Minibinder design against FabG1

The target is the bacterial 3-oxoacyl-[acyl-carrier-protein] reductase FabG1, an enzyme of fatty acid synthesis. The sequence used may cover only part of the protein.

Target sequence: MRERGWGRVITIGGGLASQPLNAHPQYNATLAARHNLAVSLARELKGTGVTSNIVSPGAILVEATKDLVTSIGPARGWGRTWDEIQPNAVQALIPNDQERFGEPDEIAAAVAYLCSDYAQYISGVTIRVDGGLTRSAF

Starting minibinder, 74 residues: MFSLETVQVVWKHVKSILKPSRSDKSSKRVILLFLGSDGSSPELATELAERIRPYFKDDDNIEIEVVFISEDSH

This is the structural model for those sequences.
């Protein structure tokens, strides 16, 4: 792209359904390293029209996770139906302010926004899509 | 997870976006970069890419490239 071009680099990582809360210090270190990578890429892309950002998902509900949580929920005292089980499971395993798992489409929507022409002025940032799981103000 | 090799691989892919295509077919590229050491999987990466594509169904110039980087690669 000798002239101004167009491009999006979206780094996706963090706690997709497999990042339990008890690994919190490792998650925080990984988040910081991902942020530095995205910022470094954004600097290398100066003037190109390409942006570099990170989407950091929280706990995302895929079918296997839903099946597992549903199967153990009654024994854990979380309830019998998914609507009863999910908020208790989330609170016990990976608490967040939305009291639920996120859905894959909620991650996809954030990525799609960053890939839109509306996001041209957004580069070098981390967007957390985690229901408030990450407690850092910064 | 963020070894020097990982950074170099990511940078090579970014440079490929900046390099003009000889055929000059696509002017719009999206790289979805998944770092496998954090529980990501190639199957989930593919699923997310497929969920993203409909947002761009009216723009034939967008190419989405999915890159999965594992900590075990050297």
């Amino acid at each position: 792209m000798r002239e101004r071009g167009w491009g999006r680099v979206i780094t996706i990582g963090g706690g997709l359904a497999s990042q339990p809360l008890n690994a919190h210090p490792q998650y925080n270190a990984t988040l910081a390293a991902r942020h530095n990578l995205a910022v470094s890429l954004a600097r290398e892309l100066k003037g190109t029209g390409v942006t570099s950002n990170i989407v950091s998902p929280g706990a995302i509900l895929v079918e296997a996770t839903k099946d597992l949580v549903t199967s153990i929920g009654p024994a854990r005292g979380w309830g019998r139906t998914w609507d009863e089980i999910q908020p208790n499971a989330v609170q016990a395993l990976i608490p967040n302010d939305q009291e639920r798992f996120g859905e894959p489409d909620e991650i996809a929507a954030a990525v799609a926004y960053l890939c839109s022409d509306y996001a041209q002025y957004i580069s070098g940032v981390t967007i957390r899509v985690d229901g408030g799981l990450t407690r850092s103000a910064f | 997870m963020f070894s020097l090799e990982t950074v170099q691989v990511v940078w090579k892919h970014v440079k490929s976006i900046l390099k003009p295509s000889r055929s000059d077919k696509s002017s719009k590229r999206v790289i979805l970069l998944f770092l496998g050491s954090d529980g990501s999987s190639p199957e989930l990466a593919t699923e997310l890419a497929e969920r993203i594509r409909p947002y761009f169904k009216d723009d034939d110039n967008i190419e989405i490239e999915v890159v999965f980087i594992s900590e075990d690669s050297h």

The site is a target strand, G7 to I12, flanked by helical surfaces around L37 and L41 on one side and P104 to C115 on the other. The starting binder pairs its first strand with the target strand and lays a helix on each flank. All structures and binding outcomes here are computed, and none is measured. Each candidate carries binder mutations and is compared with the parent, the best design so far.

The first candidate, V14->M, V30->Y and F34->L, is predicted to bind worse. M14 keeps the valine's contacts with target L41 and L45. Y30 gives up packing against target W6 and C115 and makes backbone hydrogen bonds to W6 and R8, while L34 moves from target I12 toward V9 and T11. The binder shifts and its strand pairing rearranges, so one possibility is that tyrosine is too bulky for position 30.

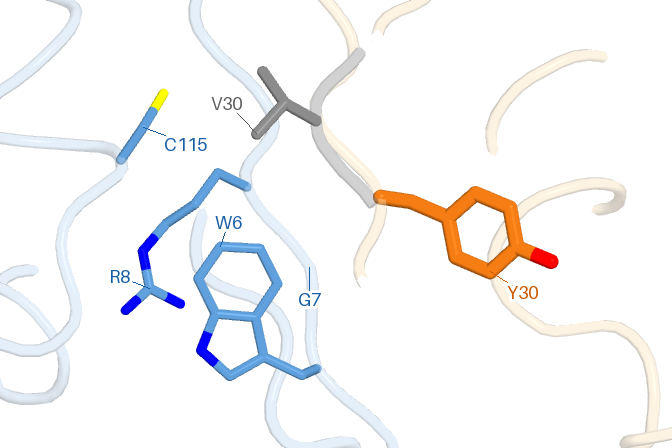
V30->Y near target W6, R8 and C115, with the old side chain gray, the new one orange and target residues blue. These views use one predicted model apiece and draw its polar contacts as dashes; the text counts only contacts that most of the models share.

With R29->L and F56->W, computed binding goes down. L29 retains the backbone hydrogen bond to target R8, and W56 still lies against target C115. However, the binder moves, and its F2, V10 and L18 lose target L37, L41 and T48, respectively. That loosening may matter more than the local contacts.

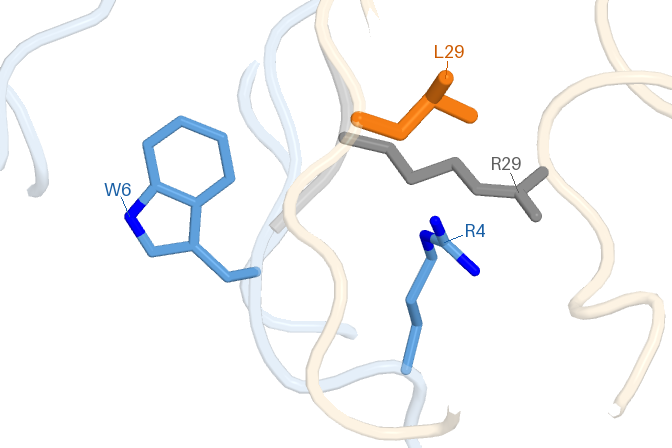
R29->L near target R4 and W6.

The combination F2->I, R51->W and F56->S is predicted to destabilize the complex greatly. I2 keeps target A33 but loses L37. R51 packs on target P104 and D105 and forms a salt bridge with D105, whereas tryptophan only grazes that surface. The small, polar S56 leaves target C115. Three separate patches lose contact and the pose changes, which plausibly explains the size of the drop.

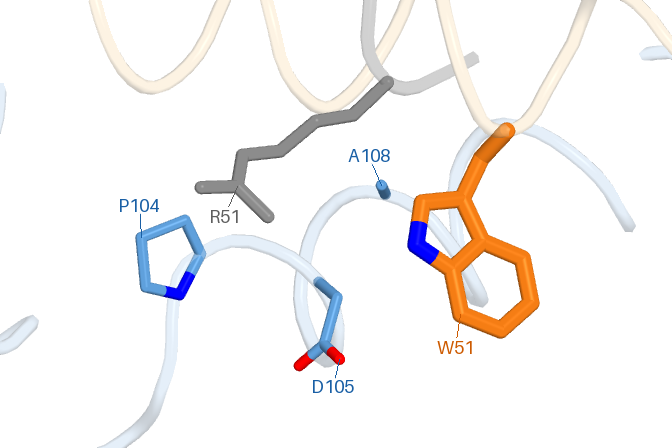
R51->W near target P104, D105 and A108.

S27->A with L48->R leaves computed binding about level, and the parent stays. Position 27 loses only a glancing contact with target W6. Position 48 gives up packing against target P104, I107 and A108, a nonpolar patch that would ordinarily suit leucine better than arginine. New contacts from binder L35 and Y55 may compensate, but the contacts do not clearly explain this tolerance.

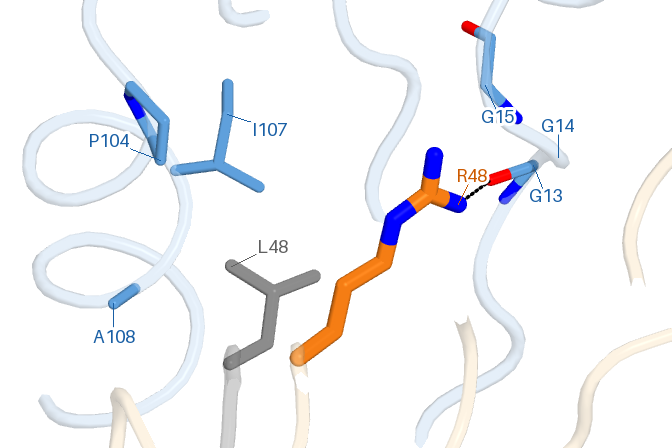
L48->R near target P104, I107 and A108.

K28->R, L33->V and F56->L together are predicted to stabilize the complex, and this candidate becomes the parent. R28 keeps the lysine's packing on target W6 and adds a salt bridge to target D117. V33 preserves the backbone bonds to target I10 and I12 and the contact with T11, and valine generally favors strands. L56 reaches target A112 as well as C115. Any of these could contribute, although binder D60 now sits close to the like-charged target D117.

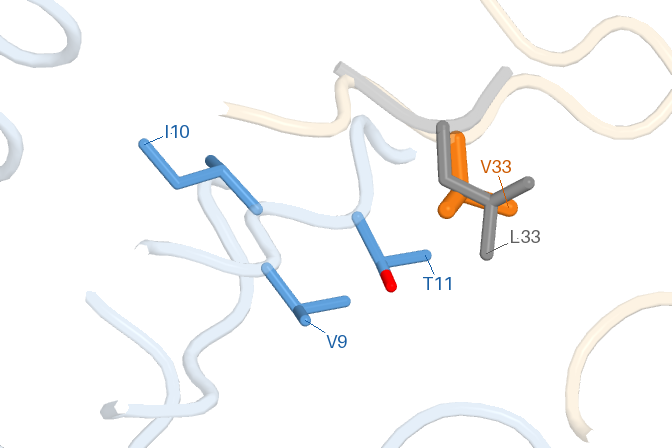
L33->V beside target V9, I10 and T11.

Computed binding falls with D38->E, I52->L and Y55->W. The longer E38 loses the aspartate's salt bridge to target R34 and only brushes G15 and Q19. L52 and W55 both lose target A108, and W55 also loses D105. The small alanines of this target helix may fit the original side-chain shapes more closely.

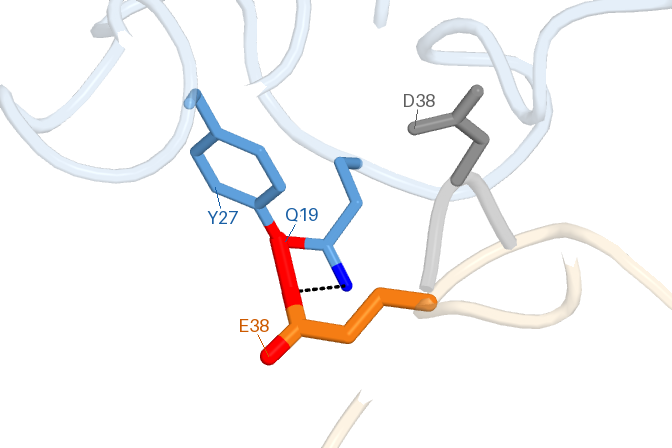
D38->E near target Q19 and Y27, with the old binder laid onto the new pose.

K25->P with D38->N is predicted to bind better and is carried forward as the parent. Neither new residue touches the target steadily, and N38 gives up both target G14 and the R34 salt bridge, so that bridge appears dispensable. The gains lie elsewhere: binder I17 meets target G7 and V50, and binder L35 meets T11. Proline may stiffen its loop and help seat the neighboring helix, though the two mutations are not separated.

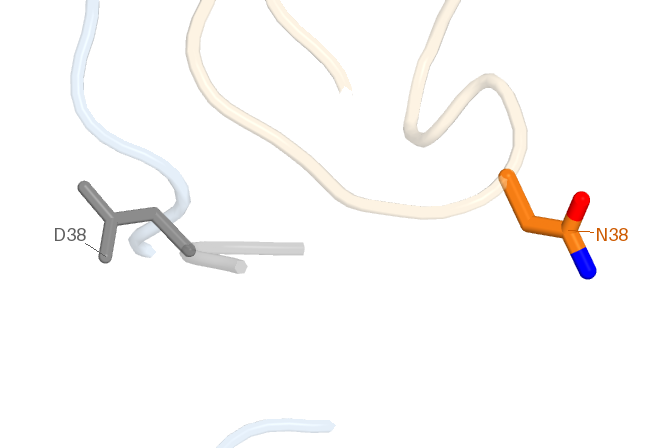
D38->N, with the old binder laid onto the new pose and no target residue close enough to draw.

L18->Y with S41->A is predicted to destabilize the complex. Y18 trades the leucine's contact with target T48 for G7, V50 and a hydrogen bond to the R8 backbone. Meanwhile binder I17 loses G7 and binder V10 loses target L37, suggesting that the larger ring disturbs how the helix sits. Position 41 makes no lasting contact in either form.

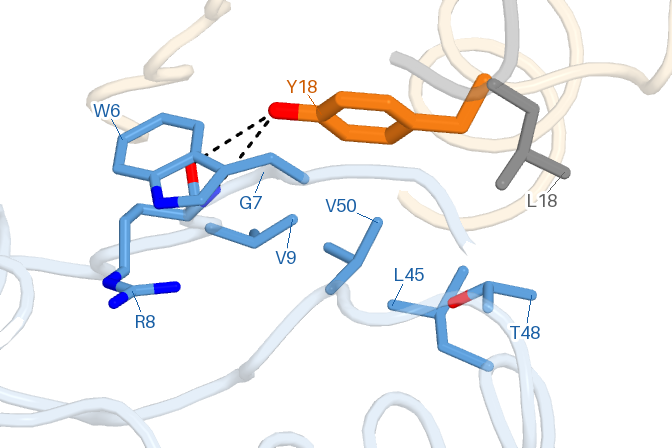
L18->Y near target G7, R8, T48 and V50.

The pair L32->A and L44->V is predicted to bind worse. L32 rests on target I10, which alanine hardly reaches, and V44 loses a marginal contact with target L16. Shortening these nonpolar side chains probably leaves gaps at the interface or within the binder.

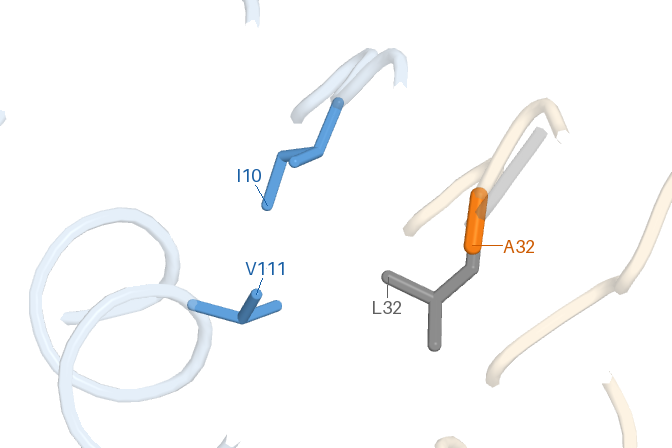
L32->A near target I10 and V111.

For L18->Y, L35->P and E47->K, computed binding goes down. This time Y18 stays on target T48, yet binder V10 and I17 again lose target L37 and G7. P35 keeps target T11, but proline lacks a backbone hydrogen-bond donor and may strain the strand. Neither residue at 47 engages the target. The repeated losses point tentatively to the tyrosine.

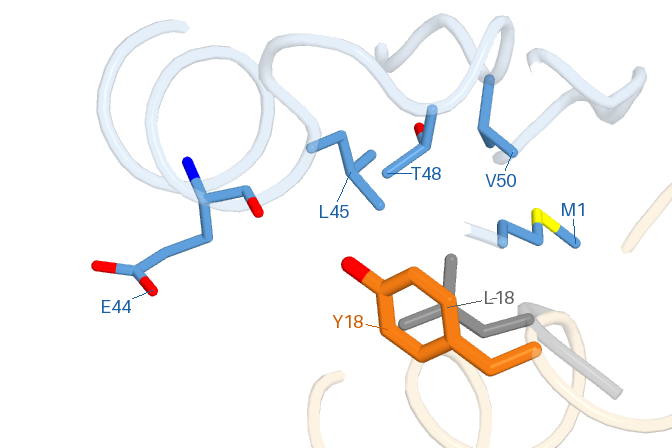
L18->Y near target L45, T48 and V50.

L18->S with E47->I is predicted to destabilize the complex. Serine, short and polar, loses target T48. I47 gains packing on target V62 and P104, while binder R51 loses P104. The new nonpolar contact apparently does not make up for what is removed.

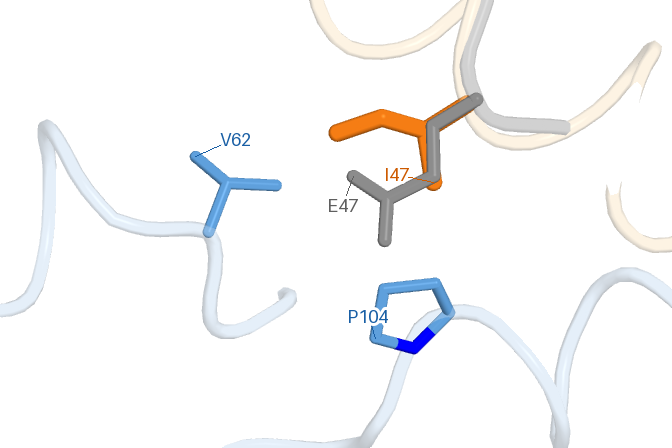
E47->I near target V62 and P104.

I17->T and R51->M lower computed binding. I17 covers target G7, V9 and V50, and the smaller, more polar threonine holds none of them. M51 packs on target P104 and D105 but cannot form the salt bridge. Either loss could account for the result.

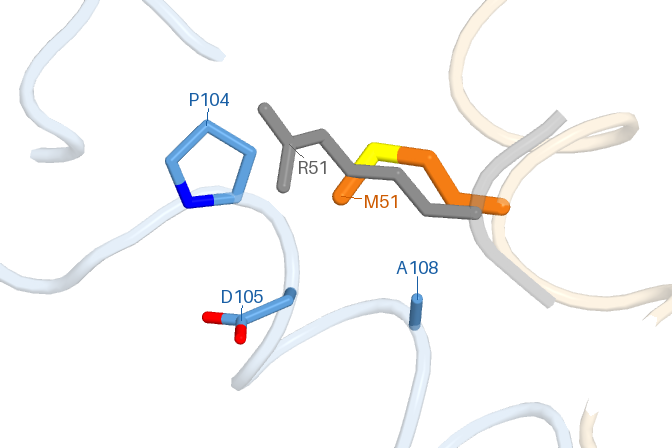
R51->M near target P104, D105 and A108.

The candidate with I17->W and R28->M is predicted to bind far worse. W17 keeps target G7 and V50 but misses V9. M28 loses the salt bridge to target D117 and most of its contact with W6. Binder V14 also loses target V9, and binder V30 loses W6 and R8. An oversized ring and a missing charge may together loosen this whole end of the interface.

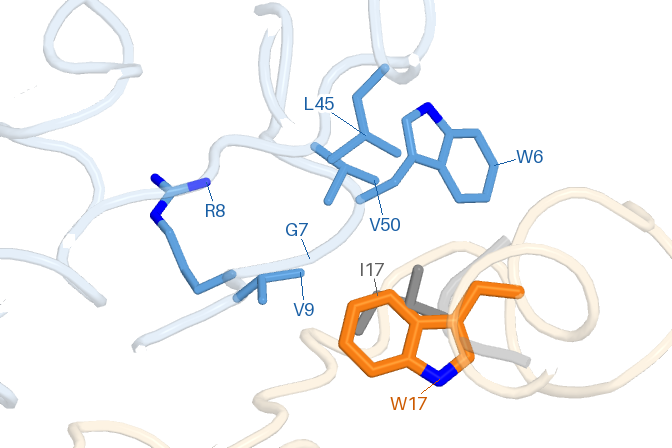
I17->W near target G7, V9 and V50.

I17->K with I31->F is predicted to bind worse. The charged K17 abandons the nonpolar patch of target G7, V9 and V50. F31 keeps its backbone bonds to target R8 and I10 and adds packing on V9, but binder F2 and L18 lose their holds on target L37 and T48. Position 17 seems to suit a medium-sized nonpolar residue.

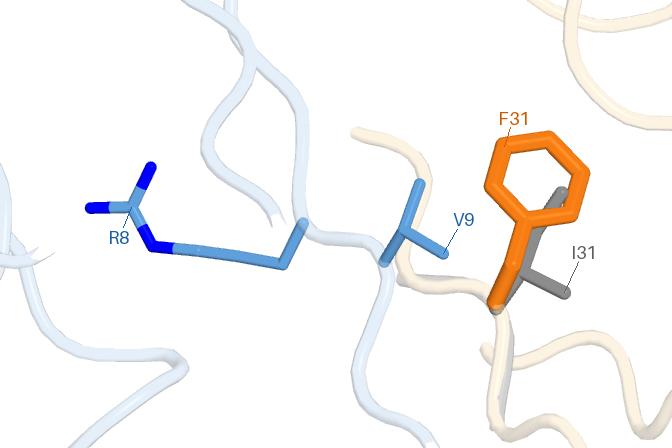
I31->F beside target R8 and V9.

Computed binding drops with E47->K and I62->T. Position 47 again makes no steady contact. I62, on the binder's second strand, packs against target W6, and threonine loses that contact. Uncovering the tryptophan is a plausible cost, and binder F2, L48 and I52 each lose some packing too.

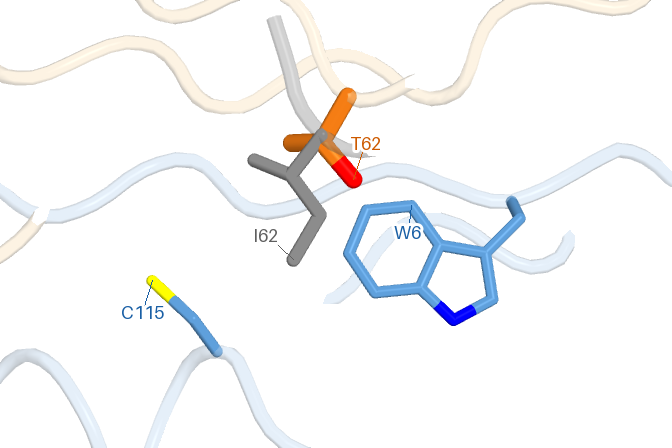
I62->T near target W6 and C115.

R29->L with I62->Y is predicted to destabilize the complex. L29 keeps its backbone bond to target R8 and adds packing on R4, while Y62 stays against target W6. Binder S27 also gains hydrogen bonds to R4, but binder I17 loses target G7 and V50, and F2 loses L37. The gains at the rim may come at the expense of helix packing.

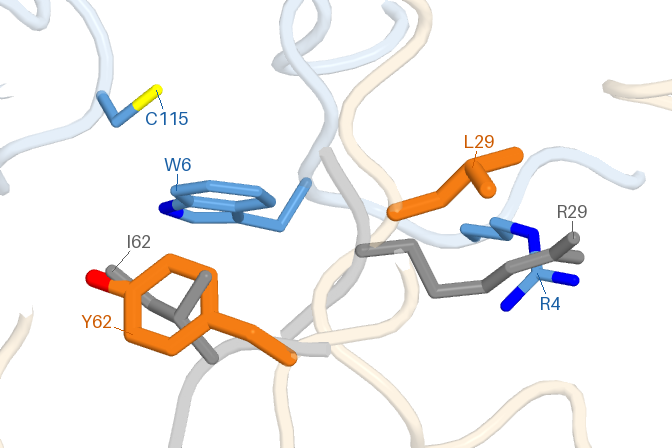
R29->L and I62->Y near target R4, W6 and C115.

With F2->Y and R29->Y, the binder is predicted to bind worse. Y2 keeps target A33 but swaps L37 for packing and a hydrogen bond with R34. Y29 adds a backbone bond to target W6. Binder I17 again loses target G7 and V50, and L18 loses T48, so the extra hydrogen bonds seem a poor exchange for nonpolar contact.

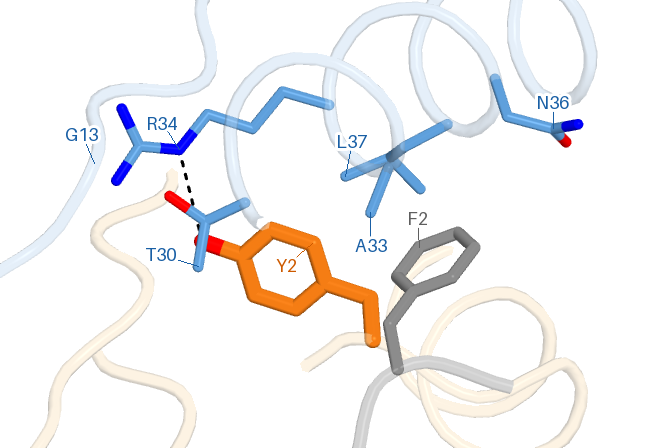
F2->Y near target A33, R34 and L37.

F34->Y with E47->I is predicted to bind about as well as the parent and is not retained. Y34 packs on target I12 just as phenylalanine does. I47 once more picks up target V62 and P104 as binder R51 loses P104, apparently an even trade. This suggests that the serine is the main liability in the earlier L18->S candidate.

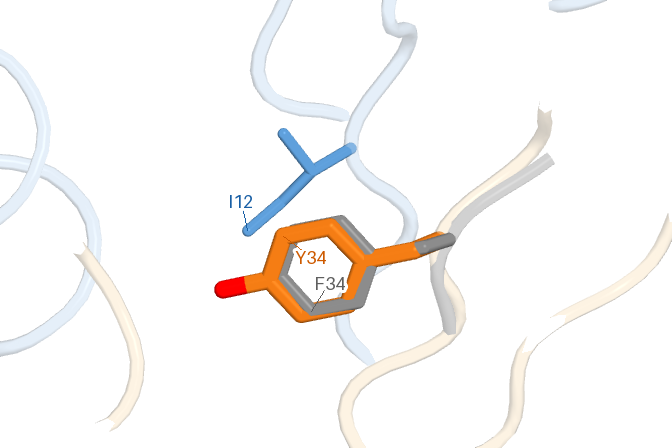
F34->Y beside target I12.

W11->N with R29->Q lowers computed binding. W11 spans target L41, E44 and L45, while the small, polar asparagine only skims the first two. Q29 keeps the backbone bond to target R8, and binder I17 loses G7. The missing ring is a likely cause, although every candidate that replaces R29 is also predicted to bind worse.

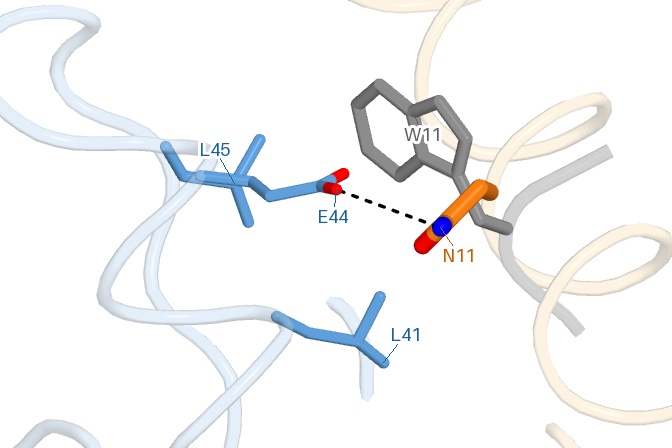
W11->N near target L41, E44 and L45.

The best design overall carries K25->P, K28->R, L33->V, D38->N and F56->L. It is predicted to bind better than the start, with a confidently modelled interface.

Final sequence: MFSLETVQVVWKHVKSILKPSRSDPSSRRVILVFLGSNGSSPELATELAERIRPYLKDDDNIEIEVVFISEDSH

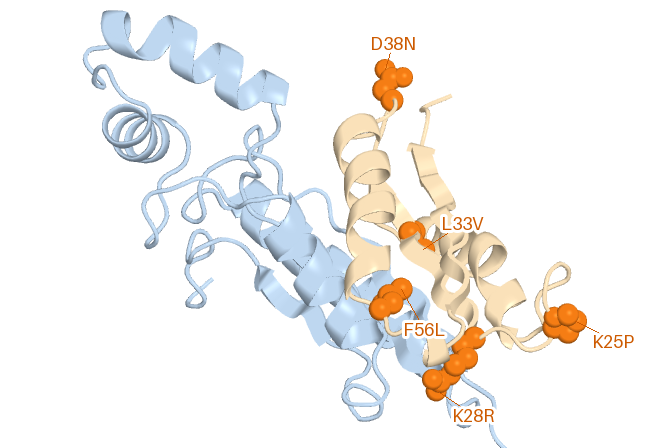
The final complex, with the target pale blue, the binder pale orange and side chains that differ from the start as orange spheres.

The predictions favor a binder strand that pairs through positions 29, 31 and 33 with target R8, I10 and I12, supported by nonpolar V30, L32 and V33 and an aromatic residue at 34. On one flank, they favor F2 and W11 over target L37 and L41, and medium aliphatic residues at 17 and 18 against target V9, V50 and T48. On the other, they favor I52, Y55 and L56 around target A108 and A112, with I62 on target W6. Arginines at binder 28 and 51 match target D117 and D105, and R29 appears worth keeping although its steady contact is through the backbone.

The predictions disfavor shrinking the nonpolar anchors or making them polar, placing large rings at 17, 18 or 30, and trading packing for peripheral hydrogen bonds. Position 48 appears more tolerant, and the salt bridge to target R34 appears optional. Because mutations come in groups, each single-position preference remains an inference.